The target is a Rap1a immunity protein domain-containing protein from Variovorax, possibly just one domain of it.

Target sequence: MKTIFLVAALFSSTAFATKPVISVYEGLPCRTVLEHRRDGSVRAQLHQYARGYISAYNTYNAQRIYPDLSEKMVVDYVVKHCRKNPGYGTLNAIRSMAIELGAADLPRTKEP

Starting nanobody, numbered sequentially along the chain: EVQLVESGGGLVQAGGSLRLSCVASGIIIGNHNMAWYRQPPGNERDWVATIGKDLIVYADSVKGRFTVSRDNAKNTLYLQMNSLEPEDTATYYCWDITNRIWGQGTLVTVSS

In silico complex, binder last:
């Protein structure tokens, strides 16, 4: 009874290695932001993260978001969000901010 | 059935003030992300201000002069416009970001 199936079982362990790796940058931890909200480096990182997120959205979407993304606006929003959700990364805050600015998808994804 | 109706537009001299209203019917907008846009004569619609759950943002050209607010009891979005300039002349539209519904528009004319 068949040593050949042992080779097949070893071959199936390589199927795990072919699964796509999905990597999402979650941003600074909310705890870091809450502790260091006055630090210029932390503020600049949040600001550039928000700008990058909105830029990527605008690149791929028909409806674009053109608000003033000042450093102060971004930091104030993220701090407020982080106080409610201190265990999360700031990606959740930036996504929520983008939705409020108009990043909700248009209902066109239902194609027959 | 679902409508957003703007009012409060008119002719005003530079330096004057107006308050625009956007009354919703057929939907409740109290927890919606809402915006004001304007379309100057012969131009595309420009973003003016956004009000969401946790943010209020303004275009640079109106900061310090315009204030967006809402009254949930009246199902109404407001735009208080102070220190009006001729460049503010446009048809003003409210936009329900959440539902993707435009209002009908109200004309504001600012004379020199």
């Amino acid at each position: 009874m068949k040593t050949i199936f042992l080779v097949a079982a070893l071959f199936s362990s390589t199927a795990f290695a072919t699964k796509p790796v999905i990597s999402v940058y979650e941003g600074l931890p909310c705890r870091t932001v809450l502790e260091h909200r006055r630090d210029g480096s932390v503020r600049a990182q949040l600001h550039q993260y928000a700008r990058g997120y909105i830029s990527a959205y605008n690149t791929y979407n028909a409806q674009r978001i053109y608000p003033d993304l000042s450093e102060k606006m971004v930091v104030d929003y993220v701090v407020k969000h982080c106080r409610k959700n201190p265990g999360y990364g700031t990606l959740n805050a930036i996504r929520s901010m983008a939705i409020e600015l108009g990043a909700a998808d248009l209902p066109r994804t239902k194609e027959p | 059935e679902v409508q957003l109706v703007e009012s409060g537009g008119g002719l005003v001299q530079a330096g004057g003030s107006l308050r625009l209203s956007c009354v919703a019917s057929g939907i409740i907008i109290g927890n919606h992300n809402m915006a004001w846009y304007r379309q100057p004569p012969g131009n595309e619609r420009d973003w003016v201000a956004t009000i969401g759950k946790d943010l209020i943002v303004y275009a640079d050209s109106v900061k310090g002069r315009f204030t967006v607010s809402r009254d949930n009891a009246k199902n109404t979005l407001y735009l208080q416009m102070n220190s009006l300039e001729p460049e503010d002349t446009a048809t003003y539209y409210c936009w329900d970001i959440t539902n993707r519904i435009w209002g009908q528009g109200t004309l504001v004319t600012v004379s020199s």

Nothing here is measured in a laboratory: the structures and the effect of each mutation are computed predictions.

We begin with two mutations in the nanobody's CDR2, glycine 52 to alanine and aspartate 54 to tyrosine. Predicted affinity decreases, and the starting design remains our baseline. Asp54 forms salt bridges with the target's Lys80 and Lys84, which tyrosine cannot do, while Gly52 grazes the target's Glu100, where a methyl group might not fit. The variant has no reliable modelled pose, so either explanation is an inference.

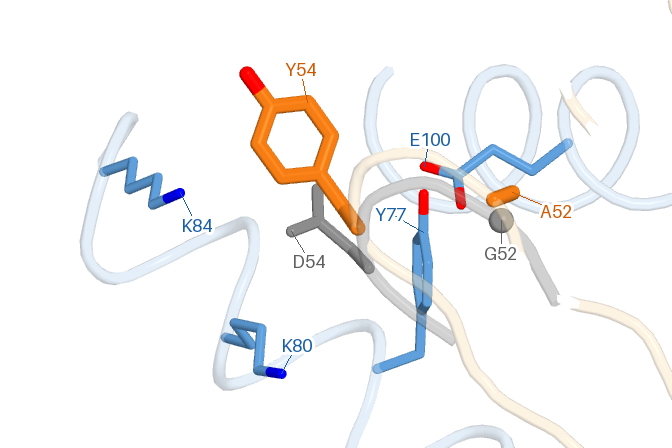
Glycine 52 to alanine and aspartate 54 to tyrosine near the target's Tyr77, Lys80, Lys84 and Glu100, with old side chains gray, new ones orange and target residues blue. Only one of the repeated predictions is pictured each time, with dashes for its possible hydrogen bonds; some don't hold up in repeat predictions, and the text doesn't count them.

The next candidate combines asparagine 33 to aspartate, tyrosine 58 to phenylalanine and arginine 100 to asparagine. It is predicted to diminish binding sharply, and finds no convincing pose. In the baseline, Asn33 in CDR1 rests on the target's Glu100, Tyr58 in CDR2 skims its Asp68, and Arg100 in CDR3 lies against its Ala104. Putting an acid beside Glu100 could cause repulsion, though three simultaneous mutations leave the cause open.

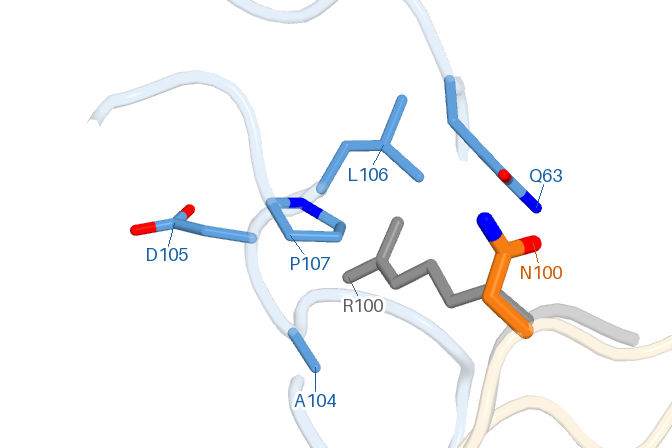
Arginine 100 to asparagine, laid onto the baseline pose near the target's Ala104 and Asp105.

Now take asparagine 33 to glutamine, isoleucine 97 to phenylalanine and arginine 100 to threonine. The calculation strongly disfavors this set, again without a trustworthy pose. Glutamine lengthens the side chain facing the target's Glu100, and threonine shortens the one reaching its Ala104. In CDR3, Ile97 sits against the target's Gly102, where an aromatic ring may be too bulky.

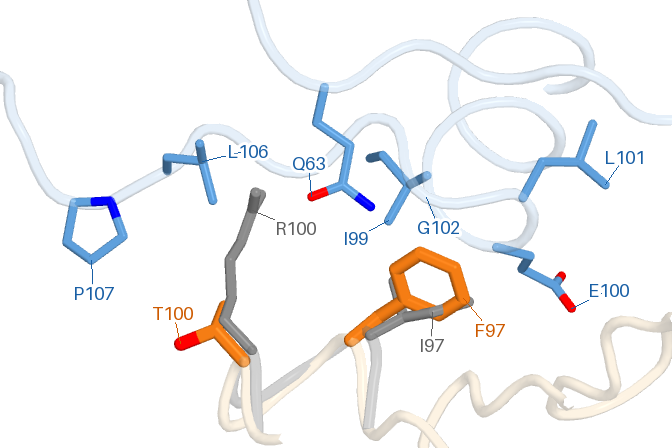
Isoleucine 97 to phenylalanine and arginine 100 to threonine, laid onto the baseline pose near the target's Glu100, Leu101 and Gly102.

With threonine 50 to glycine and isoleucine 97 to alanine, predicted affinity increases. Thr50 in CDR2 only brushes the target's Glu100 and Leu101, and glycine makes no persistent contact. Ala97 still meets the target's Gly102. The pose shifts: the nanobody's Asn33 gains contact with Ile99, and its framework Tyr37 lies against Gln63 and hydrogen-bonds to the Arg64 backbone. Framework Asp60 also moves away from the target's like-charged Asp68. Removing bulk plausibly lets the surfaces settle together, and both mutations enter the baseline.

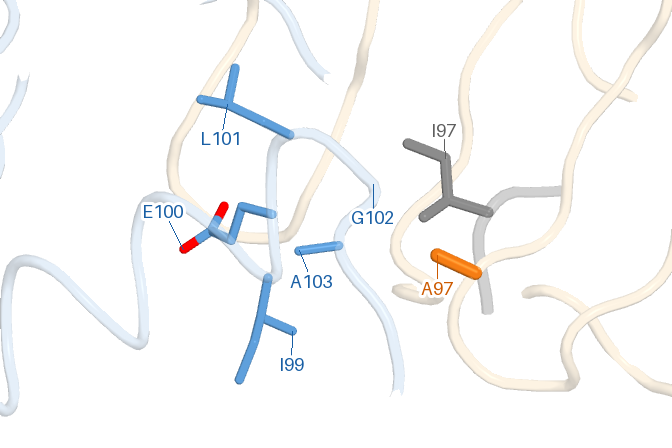
Isoleucine 97 to alanine beside the target's Leu101, Gly102 and Ala103.

From there we try alanine 35 to valine, leucine 55 to arginine and alanine 59 to valine. This is predicted to be highly damaging, and no dependable pose emerges. Leu55 in CDR2 nestles among the target's Met73, Tyr77, Glu100 and Leu101, a largely hydrophobic patch that probably suits a charged side chain poorly. The valines also add bulk where Ala35 approaches the target's Leu101 and Ala59 touches its Tyr66.

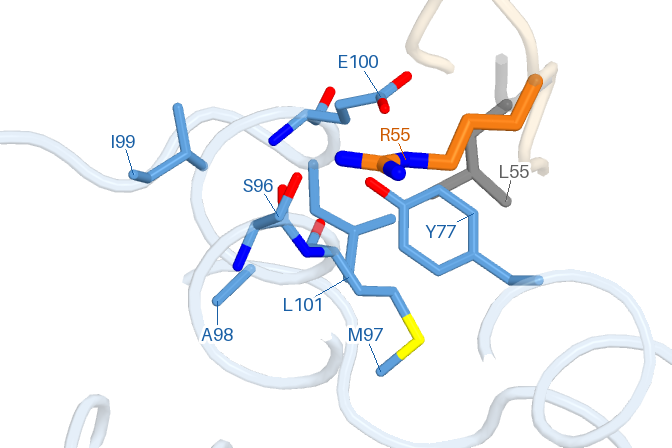
Leucine 55 to arginine, laid onto the baseline pose near the target's Tyr77, Met97, Glu100 and Leu101.

Pairing asparagine 33 to leucine with glycine 52 to glutamate is predicted to destabilize the complex severely. Both positions face the target's Glu100, and Asn33 also touches its Ile99. Leucine gives up a polar amide, while glutamate brings bulk and negative charge toward another acid. With no credible pose, we cannot tell which matters more.

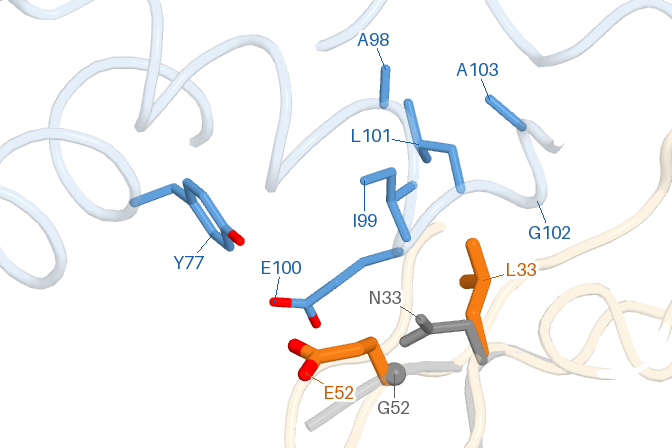
Asparagine 33 to leucine and glycine 52 to glutamate, laid onto the baseline pose near the target's Ile99, Glu100 and Leu101.

Here is asparagine 33 to aspartate on its own. Predicted affinity falls steeply, and the pose becomes uncertain. Aspartate has nearly the shape of asparagine, so size is an unlikely explanation. More probably, the surface at the target's Ile99 and Glu100 rejects the negative charge or needs the amide's hydrogen-bond donor.

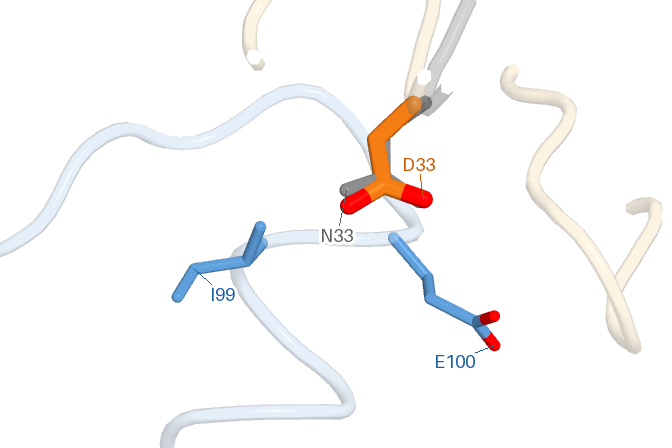
Asparagine 33 to aspartate beside the target's Ile99 and Glu100.

Another candidate carries asparagine 33 to serine and tryptophan 95 to aspartate, and the calculation disfavors it. Ser33 hydrogen-bonds to the backbone of the target's Glu100 but loses Ile99. In CDR3, Trp95 lies against the target's Gln63 and hydrogen-bonds to its Gly102 backbone, whereas Asp95 instead forms a salt bridge with Arg64. The pose shifts, bringing the nanobody's Trp47 and Val57 onto Pro67 but costing its Tyr37 the contacts with Gln63 and Arg64, and its Glu44 a salt bridge to Arg64. The new contacts apparently do not repay those losses.

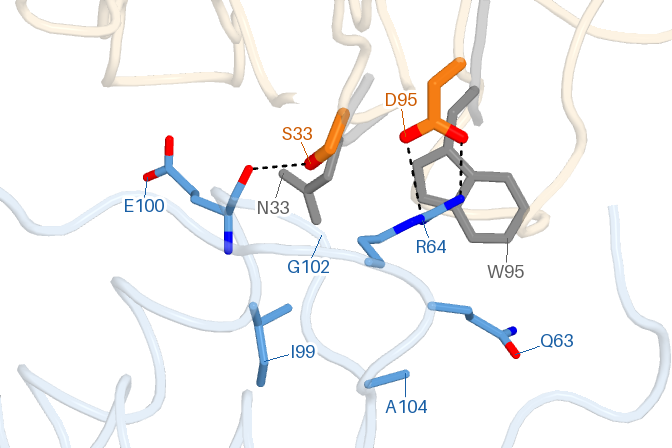
Asparagine 33 to serine and tryptophan 95 to aspartate, with the target's Gln63, Arg64, Glu100 and Gly102.

Next come isoleucine 51 to alanine, aspartate 54 to asparagine and asparagine 99 to serine, which together are predicted to boost binding. Position 51 in CDR2 stays at the fringe of the target's Glu100, and position 99 in CDR3 has no lasting contact either way. Asn54 gives up the salt bridge to the target's Lys80, but removes a negative charge near Glu100 while keeping its backbone hydrogen bond to that residue. The nanobody's Gly52 gains a backbone-to-backbone hydrogen bond with Glu100, and its Tyr37 packs against Arg64. Relief of repulsion is a reasonable guess, though no mutation is isolated. All three join the baseline.

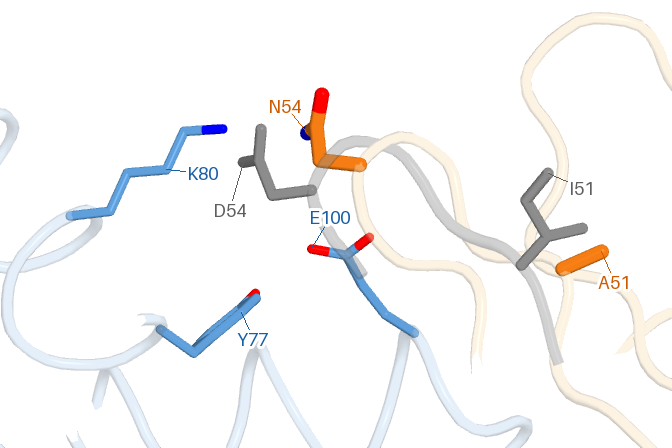
Isoleucine 51 to alanine and aspartate 54 to asparagine, with the target's Tyr77, Lys80 and Glu100.

Leucine 55 to valine, alone, is predicted to diminish binding greatly. Valine still touches the target's Tyr77 and Glu100, but loses Leu101 and the backbone hydrogen bond to Glu100. Farther away, the nanobody's Tyr37 loses its packing on Arg64, and its Asp60 a backbone hydrogen bond to Tyr66. Being hydrophobic is evidently insufficient: leucine's reach and shape seem to matter.

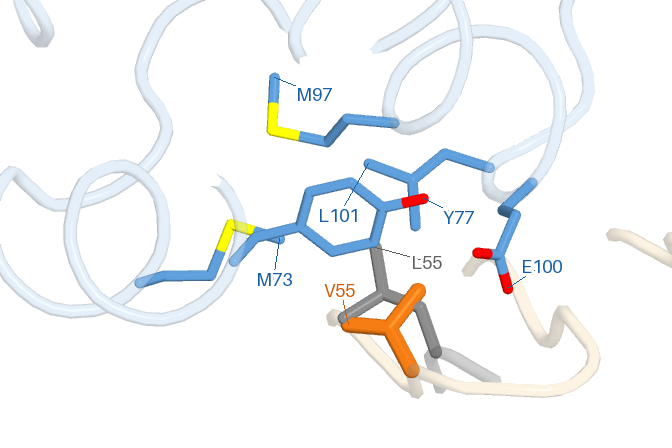
Leucine 55 to valine among the target's Met73, Tyr77, Met97, Glu100 and Leu101.

Alanine 51 to tyrosine is predicted to be tolerated, with essentially no change, so the baseline keeps alanine. Either residue makes only glancing contact with the target's Glu100, which suggests the side chain contributes little to the interface. Neighboring Gly52 loses its backbone hydrogen bond to Glu100, at no evident cost.

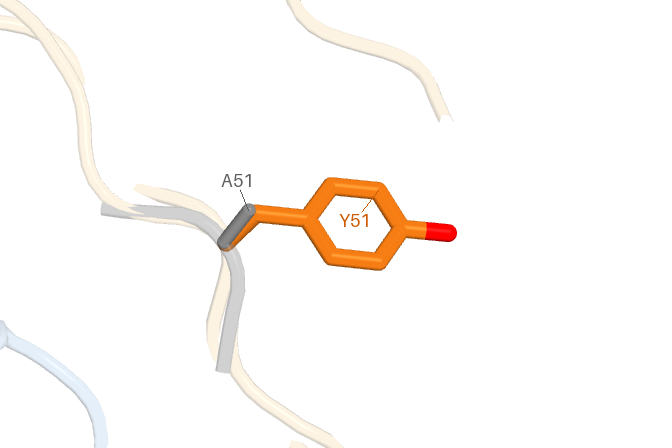
Alanine 51 to tyrosine, with no target residue close enough to be drawn.

With glycine 52 to threonine and alanine 97 to methionine, predicted affinity drops drastically and no reliable pose remains. In the baseline, Gly52 lies backbone to backbone with the target's Glu100, and Ala97 meets its Gly102. Both mutations add volume at close approaches to the target, so crowding at either is plausible.

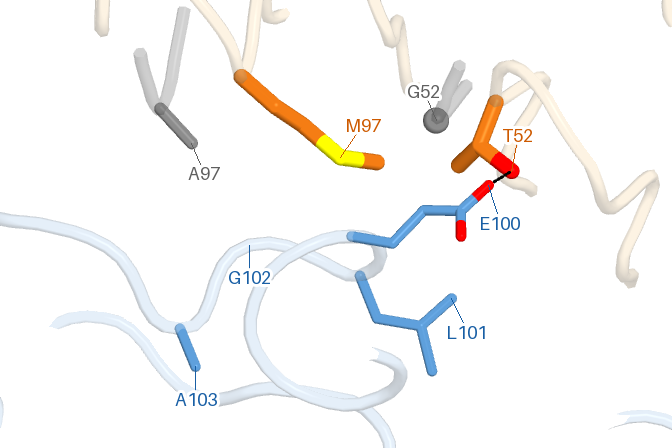
Glycine 52 to threonine and alanine 97 to methionine beside the target's Glu100, Leu101, Gly102 and Ala103.

We then combine alanine 51 to isoleucine, asparagine 54 to serine and alanine 97 to isoleucine. The calculation heavily disfavors this candidate and cannot place it with confidence. Both isoleucines are original residues, and position 51 has just accepted tyrosine. Suspicion therefore falls on renewed bulk against the target's Gly102, or on serine altering the loop that hydrogen-bonds to its Glu100. The contacts do not settle it.

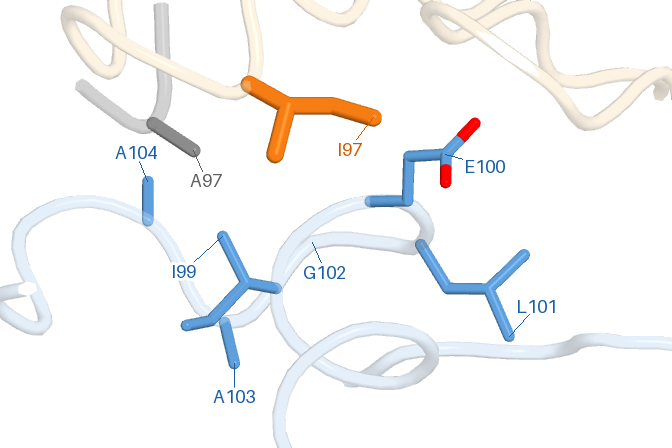
Alanine 97 to isoleucine near the target's Leu101, Gly102 and Ala103.

Consider glycine 50 to threonine, asparagine 54 to aspartate and leucine 55 to isoleucine. They are predicted to destabilize the complex badly, leaving no convincing pose. The first two restore bulk near the target's Leu101 and negative charge near its Glu100. Isoleucine, like valine, branches close to the backbone and may fit Tyr77 and Leu101 less well than leucine does.

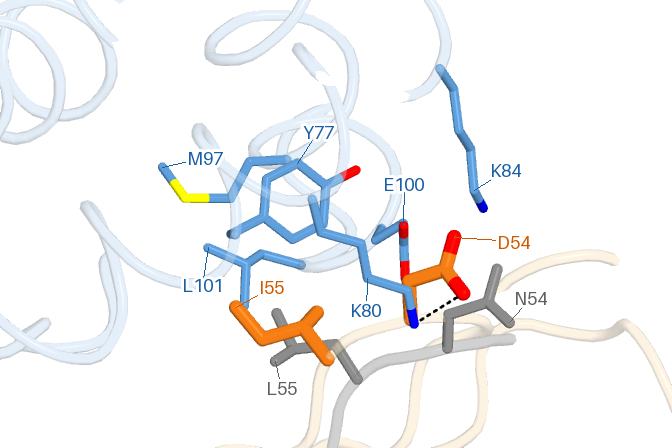
Asparagine 54 to aspartate and leucine 55 to isoleucine, with the target's Tyr77, Lys80, Lys84, Glu100 and Leu101.

Now we make asparagine 54 to lysine, leucine 55 to arginine and arginine 100 to lysine. This is predicted to be very damaging, and the pose is again unresolved. Positive charge might seem to suit the target's Glu100, but Lys54 would also sit near its Lys80 and Lys84, and Arg55 replaces the leucine lying against Tyr77 and Leu101. The nanobody's Arg100 touches Ala104 and forms a salt bridge with Asp105, which lysine may not reproduce.

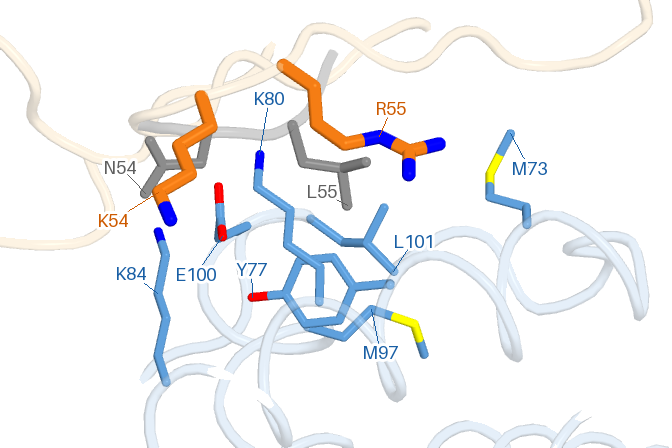
Asparagine 54 to lysine and leucine 55 to arginine, laid onto the baseline pose near the target's Tyr77, Lys80, Lys84 and Glu100.

Valine 57 to alanine, a single mutation in CDR2, is predicted to be highly advantageous. Val57 touches the target's Met73 and Leu101, while alanine keeps only Leu101. The nanobody's Trp47 now rests on Pro67, and its Asn54 lies against Tyr77 and hydrogen-bonds to Lys80. Some packing is lost, from the nanobody's Tyr37 to Arg64, Leu55 to Glu100 and Ala59 to Tyr66. The smaller side chain presumably lets its neighbors seat better, and it enters the baseline.

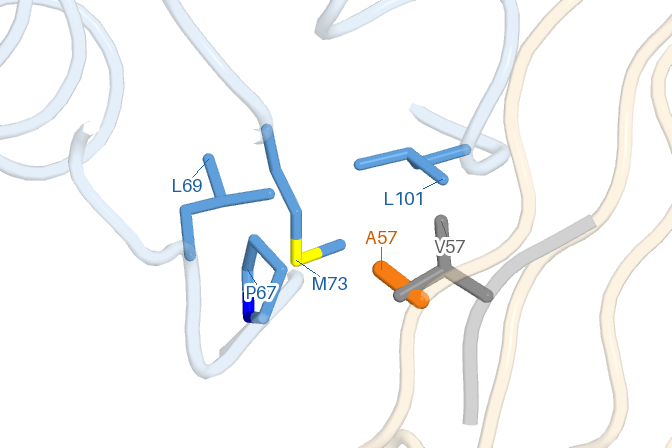
Valine 57 to alanine among the target's Pro67, Leu69, Met73 and Leu101.

That is the best design overall, with a confidently modelled interface and far stronger predicted binding than the start. It carries Gly50, Ala51, Asn54, Ala57, Ala97 and Ser99.

Its sequence: EVQLVESGGGLVQAGGSLRLSCVASGIIIGNHNMAWYRQPPGNERDWVAGAGKNLIAYADSVKGRFTVSRDNAKNTLYLQMNSLEPEDTATYYCWDATSRIWGQGTLVTVSS

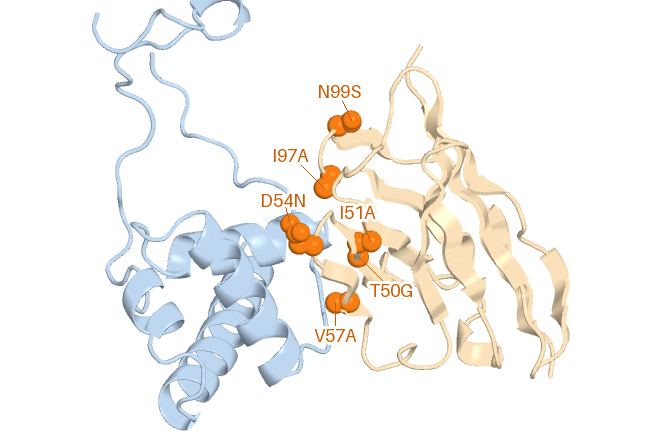
The whole final complex, with the target pale blue, the nanobody pale orange and side chains that differ from the start as orange spheres.

So what does this target want? The predictions favor a CDR2 wrapped around the target's Glu100, with backbone hydrogen bonds from nanobody positions 52 through 55. They favor leucine at 55 against the target's Tyr77, Met97 and Leu101, a neutral amide at 54 between its Lys80 and Glu100, and asparagine at 33 against its Ile99 and Glu100. Around these they favor small residues: clearly alanine at 57 and, on the evidence of combined mutations, glycine at 50 and 52 and alanine at 97. Position 51 appears permissive.

Aromatic side chains carry much of the remaining modelled interface. The nanobody's Tyr37 and Trp102 meet the target's Gln63, its Trp47 covers Ile65 through Pro67, and its Trp95 spans Gln63 and Gly102. Framework Lys63 adds a salt bridge to the target's Asp68.

The calculations argue against an acid at nanobody position 33 and valine at 55, and less directly against charge at 54 or 55 and added bulk at 52 or 97. Here, a close fit with neutral side chains is predicted to count for more than an extra salt bridge.